Side-chain swaps in a minibinder for a short-chain dehydrogenase

The target, a short-chain dehydrogenase from Gammaproteobacteria: MHILLTGASSGIGRALAVALDAAGHQLSLCGRNPEKLQQTLDQLAHPERHLVRAFCLSDFDAIAEFASSAQERGAVDVLINCAGLNHARGAGHELPKQELDWMLTINCHAPIAMMRAVVPDMLARASGMIVNVLSTVCLFANPNLAGYTASKAALDAYCKVMRKELQPQGVQMLSVYPGGVDTDFRSQQRPEYLSPAQVAEAIVPHLSTKAHVHELVLRPQCESNYS

The starting binder, 78 residues long: MSKFRKKLLEALKGKTLEEAMQFLQSQPDKEEVVKTVSIAEGIPLEDEFKAFSLVLSSFVHEKGLDFKDLDEILDKYY

Backbone model:
């Protein structure tokens, strides 16, 4: 398959790129940091097979150009919106507007812009799949995460509507809700959390299933089940 | 905002965003600084990325800087 993947430079996105390359897929990879993208490519068995582009997802013209370039190389069978950020923390009434705006731009508007660029061709072919990597914050509220939660929940609500619109036209949509993931690059490791590889291993089998899998909720054993 | 976060922000006065990151990275007892922020702010213990992201987020806001630049600096160091 041809798979377009955002957030490929680290974390879950890097783990997905490694797993999907090993499975023999053609990838179109993007990420913000070109050095970290190269580190991902250095881990691939067939890096020459793929389109790779470094740009910031706040640049919606670059999103459109990247999606166009990917579609010129072949029909996009799967879009994986895996890019996101979570650096805001604190009381909800203290979150600066500009920080909330930035989180909404990256976590909500950018995935929607990517879907806007890719979905028309999927509809014309009556075939395709969209995977949105969200968070358990959409399901279970936590103090001090109001901005992050709002940004992910906005995309989640958007996806719930789009899933119903696209399904009759042959396009599937999977929402993934990971809990704590150990993406530690230079800070403390959290071995009790899910690894990025474990999250990728859980997602990859659902990309070619005949069933329409709507939601996938993943939590490490150390987190509460449903609170 | 915790007292300790305010103390760190005062120490960052007059610095650029990159200088602020370098200051945090160069702390003589960085692990204890991270632990102190984590306890005060309810962050998982020893999570340097989240602790320093929070301090720098406040710095960016107080100085009227761009949060896109914050993410670029975080990418550079983490």
């Amino acid at each position: 398959m041809h798979i377009l993947l955002t957030g490929a430079s680290s974390g879950i996105g890097r783990a997905l790129a490694v797993a999907l390359d090993a499975a023999g897929h053609q990838l179109s990879l993007c990420g913000r940091n070109p050095e970290k993208l190269q580190q991902t490519l250095d881990q691939l068995a067939h890096p020459e097979r793929h389109l790779v582009r470094a740009f910031c997802l706040s640049d919606f013209d670059a999103i459109a150009e990247f999606a166009s370039s990917a579609q010129e190389r072949g029909a996009v069978d799967v879009l994986i919106n895996c890019a996101g950020l979570n650096h805001a923390r604190g009381a909800g009434h203290e979150l600066p507007k500009q920080e909330l705006d930035w989180m909404l731009t990256i976590n909500c508007h950018a995935p929607i812009a990517m879907m806007r660029a890719v979905v028309p061709d999927m509809l014309a072919r009556a075939s395709g799949m969209i995977v949105n990597v969200l968070s358990t914050v959409c399901l279970f509220a936590n103090p001090n995460l109001a901005g992050y939660t709002a940004s992910k929940a906005a995309l989640d609500a958007y996806c719930k509507v789009m899933r119903k619109e696209l399904q009759p036209q042959g396009v599937q949509m999977l929402s993934v809700y990971p809990g704590g993931v150990d993406t530690d690059f230079r800070s403390q490791q959290r071995p009790e959390y899910l690894s990025p590889a474990q999250v990728a291993e859980a997602i990859v089998p659902h990309l070619s299933t005949k069933a329409h899998v709507h939601e996938l909720v993943l939590r490490p054993q150390c987190e509460s089940n449903y609170s | 905002m915790s007292k300790f976060r305010k103390k760190l922000l005062e120490a960052l006065k007059g610095k650029t965003l990159e200088e602020a990151m370098q200051f945090l990275q160069s702390q003589p007892d960085k692990e204890e600084v991270v632990k102190t922020v984590s306890i005060a702010e309810g962050i998982p213990l020893e999570d340097e990325f989240k602790a320093f992201s929070l301090v720098l987020s406040s710095f960016v806001h107080e100085k009227g800087l761009d949060f896109k630049d914050l993410d670029e600096i975080l990418d550079k160091y983490y």

The binder meets the target mainly through its helices 4 and 5 and nearby loops. The site combines a helical surface of the target (Q98, E99, W102) with loops bearing R32, H87, R89 and R186. All structures and outcomes here are computational predictions, not laboratory measurements. Each mutant is built on, and compared with, the best binder so far, called the working design.

1. Q: Binder F49, in helix 4, only grazes target N86 and S187. What does F49V do? A: The calculation shows no real preference, so F49 stays. The valine rests against target F185, while binder L70 loses touch with target H87. The aromatic ring seems to contribute little in this setting.

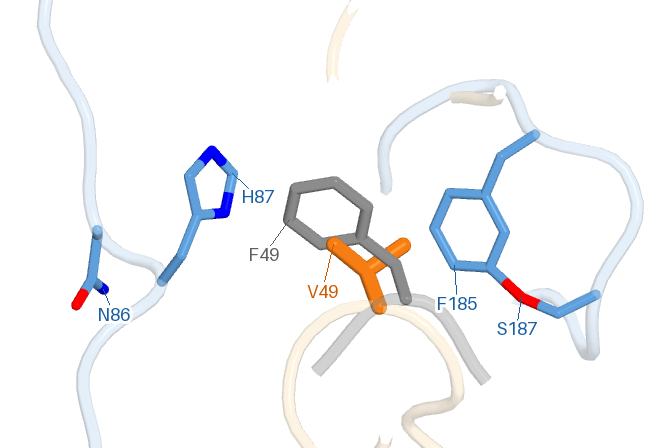
F49V near target N86, H87, F185 and S187, with the old side chain gray, the new one orange and target residues blue. Dashes in these pictures mark polar contacts in a single prediction; the discussion ignores those that don't recur across predictions.

2. Q: Binder E41, in helix 3, lightly brushes target R89 and N144. How does E41N fare? A: It comes out about even and is not kept. The asparagine still just reaches target N144, suggesting that this position is too peripheral for its charge to matter much.

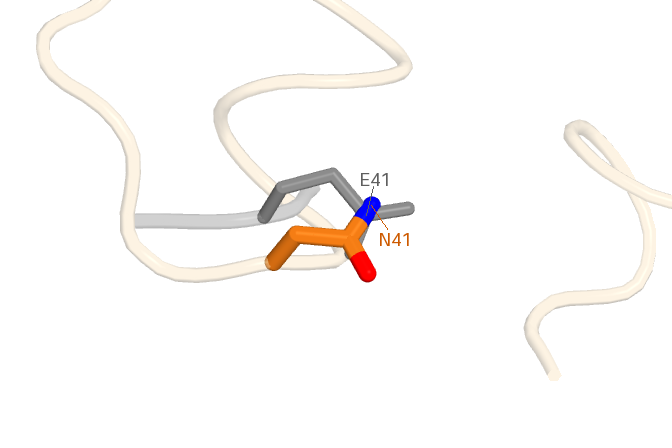
E41N, with no target residue close enough to draw.

3. Q: The backbone of binder G42, in a loop, hydrogen-bonds to target R89. What follows from G42Y? A: The calculation strongly disfavors it and finds no reliable binding pose. Glycine can adopt backbone angles that other residues resist, so the loop may need it to hold its shape.

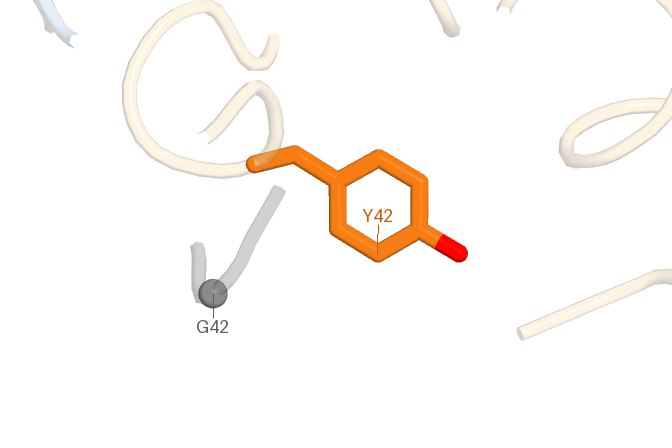
G42Y laid onto the earlier design's pose, with no target residue near enough to draw.

4. Q: Binder K50, in helix 4, lies near the like-charged target R89. Binder D75, in helix 5, forms a salt bridge with target R32 and a backbone hydrogen bond to target K36. What about K50Y+D75H? A: The pair is favored and becomes the working design. Y50 lies against target R89 and R186, hydrogen-bonding to the latter. H75 gives up the salt bridge but keeps the backbone bond and contacts target N33 and K36. Relief of charge repulsion is a plausible reason, though neither swap is tested alone.

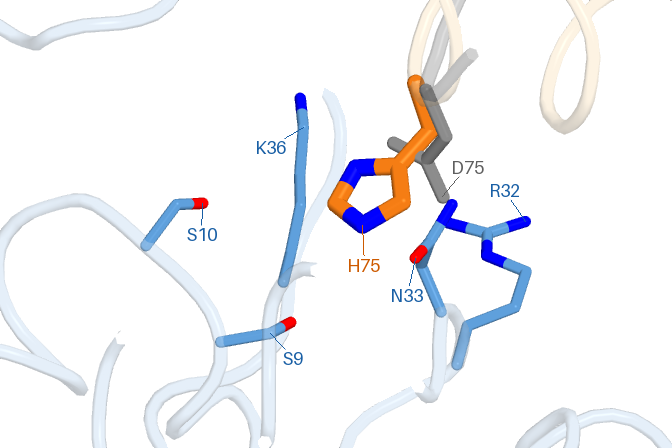
D75H beside target S9, S10, R32, N33 and K36.

5. Q: Binder Y78, the C-terminal residue, leans on target F185 and bonds through its backbone to target K36. How is Y78I judged? A: It is disfavored, and the tyrosine stays. Isoleucine keeps the backbone bond but touches target S187 instead of F185, and binder D71 loses its hold on target W102. An aromatic partner for the target's phenylalanine may help seat this end of the binder.

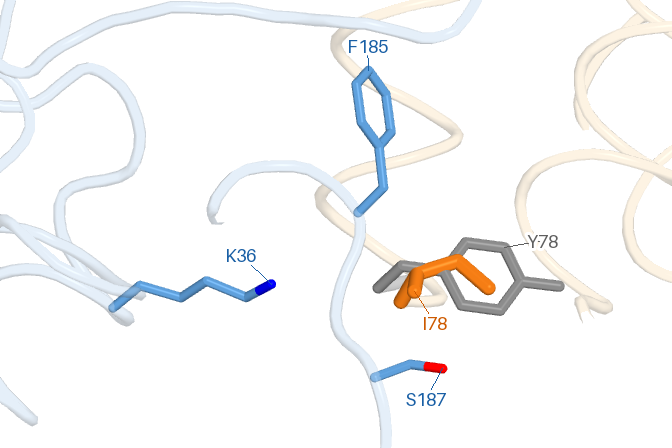
Y78I with target K36, F185 and S187.

6. Q: In helix 5, binder L70 skims target H87 and E99, while binder D71 forms a salt bridge with target R32 and a hydrogen bond with target W102. What does L70F+D71E do? A: It is heavily disfavored, with no dependable model of the complex. Both side chains grow, so crowding or a misplaced carboxylate could be responsible, but the effects of the two swaps cannot be separated.

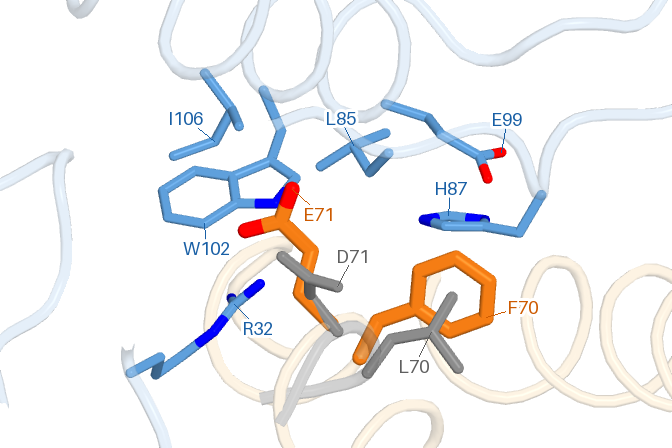
L70F+D71E laid onto the earlier design's pose, near target R32, L85, H87, E99, W102 and I106.

7. Q: Binder V37, in helix 3, has no consistent contact with the target. What comes of V37L? A: The calculation favors it, and it joins the working design. L37 makes no consistent contact either, although binder E46 gains a salt bridge with target R186. Leucine suits helices better than valine and may steady the binder's fold, but the contacts do not settle the cause.

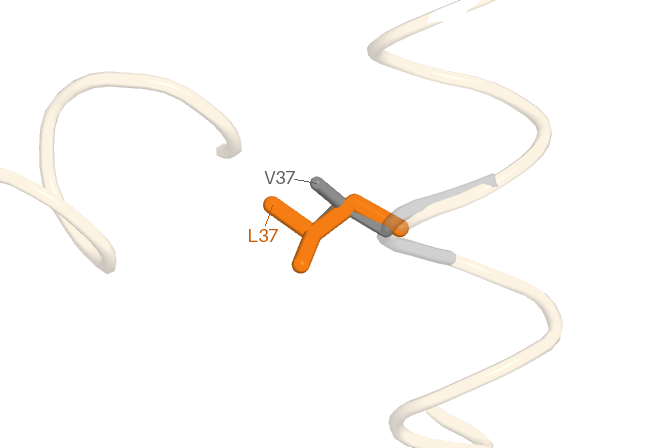
V37L, with no target residue within drawing range.

8. Q: Binder S57, in helix 4, hydrogen-bonds to target E99. How does S57H compare? A: It is disfavored by a wide margin. Histidine still bonds to target E99 and also presses against it and target P96, while the bridge from binder E46 to target R186 disappears. The ring is probably too bulky for a space that serine fits.

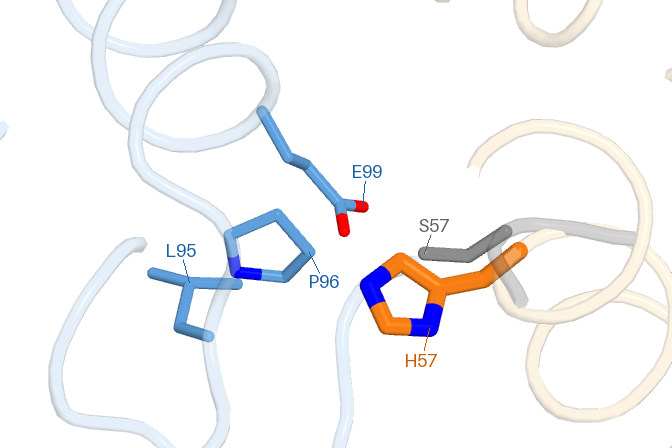
S57H next to target L95, P96 and E99.

9. Q: Binder F67, in helix 5, sits against target P96, Q98, E99 and W102. What happens with F67M? A: The calculation disfavors this mutant, so F67 remains. Methionine retains these contacts except for target P96, which binder H61 also stops touching. A flat, rigid ring likely covers this patch better than a flexible chain.

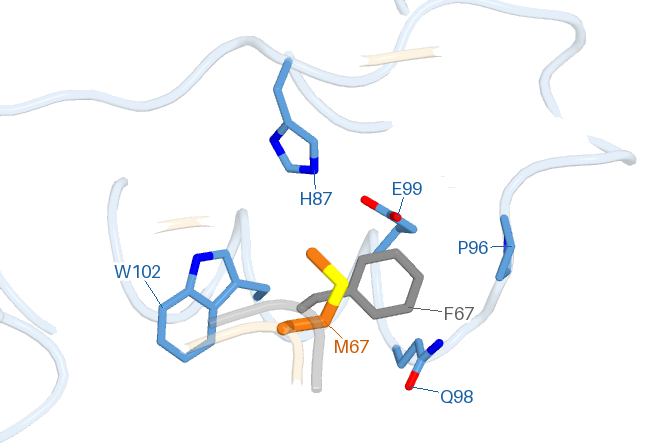
F67M among target H87, P96, Q98, E99 and W102.

10. Q: Binder S53, in helix 4, rests on target H87. What is the effect of S53E? A: The result is essentially level, and serine stays. Glutamate hydrogen-bonds to target H87 and the backbone of target A88, but approaches the like-charged target E99. Binder E46 and D47 also lose their salt bridges to target R186, so gains and costs may cancel.

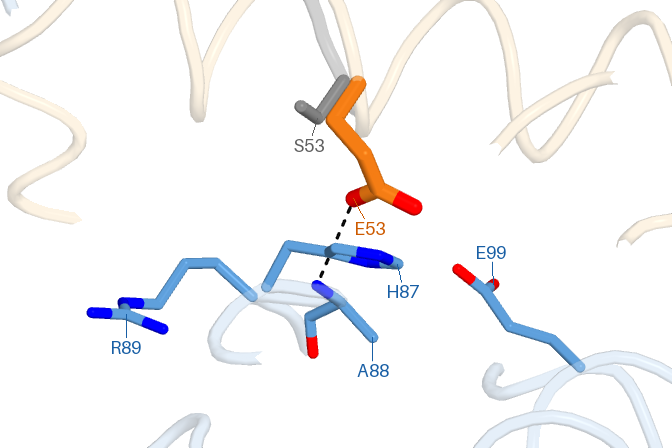
S53E with target H87, A88, R89 and E99.

11. Q: Binder Y50 now lies against target H87 and R89. How does Y50F fare? A: It is neither favored nor disfavored, and Y50 is retained. Phenylalanine touches the same residues, which suggests that the ring does the work and the hydroxyl is dispensable.

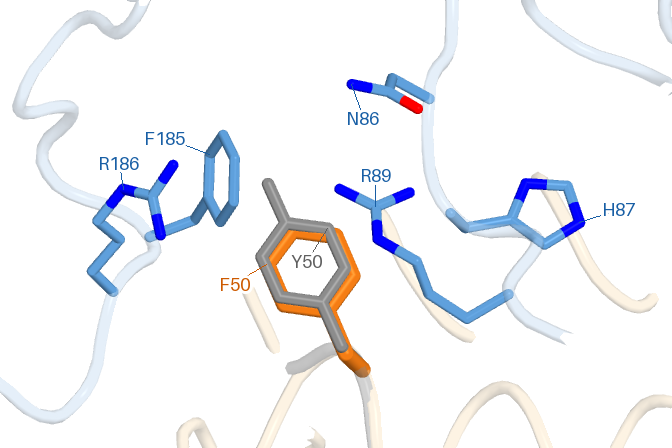
Y50F near target N86, H87, R89, F185 and R186.

12. Q: Binder F49 now contacts target H87 and F185. What does F49V do in a working design carrying V37L+K50Y+D75H? A: Here the calculation favors it, and it is carried forward. Valine keeps the contact with target F185. Binder I43 reaches target G90, and binder D47 bonds to the backbone of target S187, although the salt bridges to target R186 are lost. The same swap was neutral in mutant 1, so context matters: with a ring now at binder position 50, a smaller neighbor may let the adjoining loop settle.

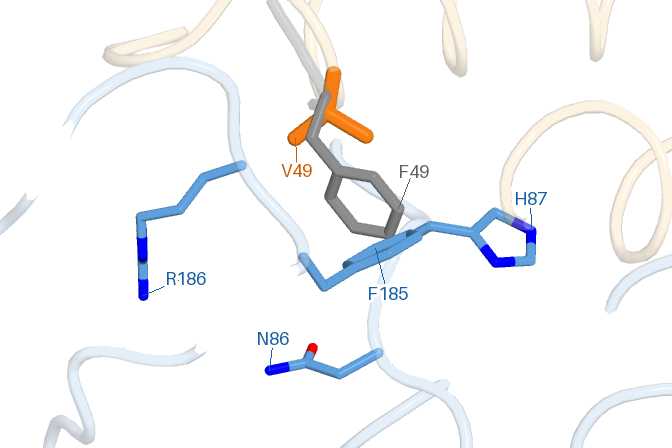
F49V beside target N86, H87, F185 and R186.

13. Q: Binder G14, in a loop, makes no lasting contact with the target. What about G14D? A: The calculation is indifferent, and the swap is not adopted. Aspartate also stays clear of the target, which probably explains the lack of effect.

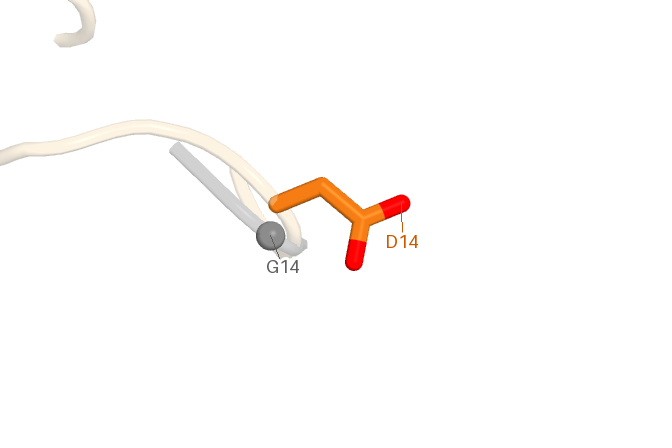
G14D, with no target residue close enough to show.

14. Q: Binder K68, in helix 5, lies along target C56 and W102. How is K68N judged? A: It is sharply disfavored, and no trustworthy pose emerges. Lysine's long hydrocarbon stem can pack against an aromatic ring, and the short, polar asparagine probably cannot replace it.

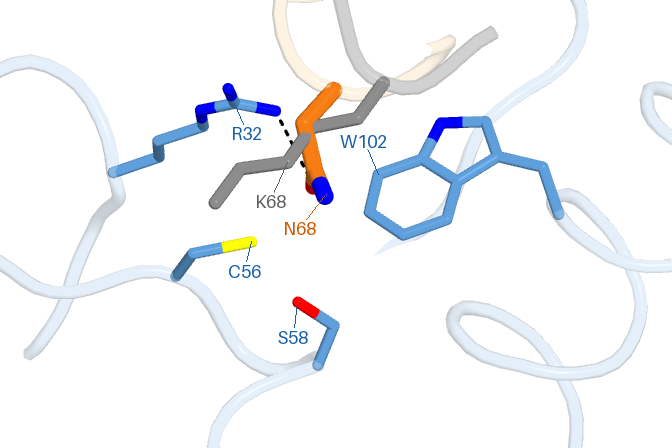
K68N with target R32, C56, S58 and W102.

15. Q: Binder H61, in helix 4, touches target P96. What follows from H61D? A: This mutant is favored and becomes the working design. Aspartate still touches target P96, and elsewhere binder E31 gains a hydrogen bond to target Q188. The local contacts offer no clear explanation.

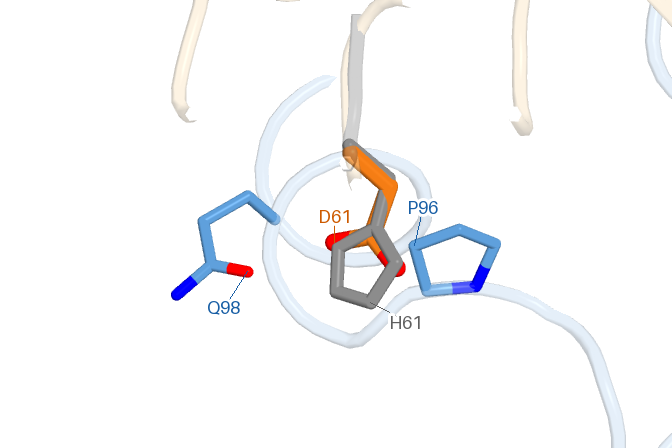
H61D near target P96 and Q98.

16. Q: Binder K68 still contacts target C56 and W102. What does K68I do? A: The calculation strongly disfavors it, so lysine stays. Isoleucine touches target W102 but misses C56, and the binder shifts, losing the hydrogen bonds from its D71 to target W102 and from its E31 to target Q188. Together with K68N, this suggests a need for lysine's reach, and perhaps its charge, that hydrophobicity alone does not meet.

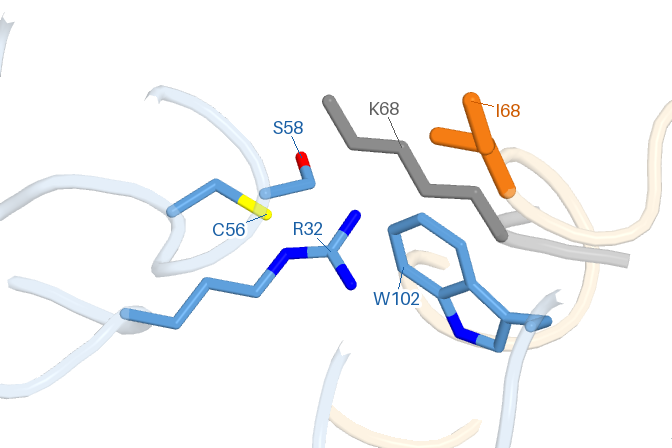
K68I beside target R32, C56, S58 and W102.

The best design overall is mutant 15, which carries V37L+F49V+K50Y+H61D+D75H. It is strongly favored over the starting binder, and its interface is predicted with confidence.

Its sequence: MSKFRKKLLEALKGKTLEEAMQFLQSQPDKEEVVKTLSIAEGIPLEDEVYAFSLVLSSFVDEKGLDFKDLDEILHKYY

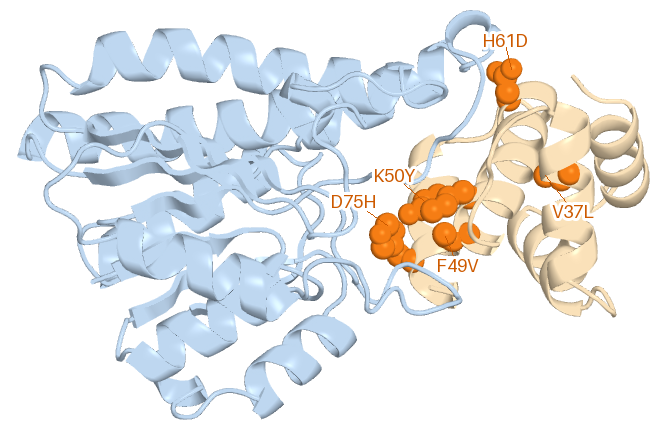
The whole final complex, with the target pale blue, the binder pale orange and side chains that differ from the start shown as orange spheres.

The predictions favor a binder that covers the target's helical patch with an aromatic ring at position 67, a long lysine at 68 against target C56 and W102, and a small serine at 57 bonded to target E99. Binder D71 links target R32 and W102 in the models, though it was never changed alone.

Along the target's loops, the predictions favor tyrosine at binder position 78 against target F185, and a compact valine at 49 once the earlier swaps are in place. Tyrosine and phenylalanine serve about equally at binder position 50, against target H87 and R89, but the gain from Y50 is known only together with H75. Binder L37 and D61 are also favored, for less evident reasons.

The swaps to avoid, by these predictions, are those that put bulk at binder G42 or S57, enlarge L70 and D71 together, remove the ring from F67 or Y78, or shorten K68.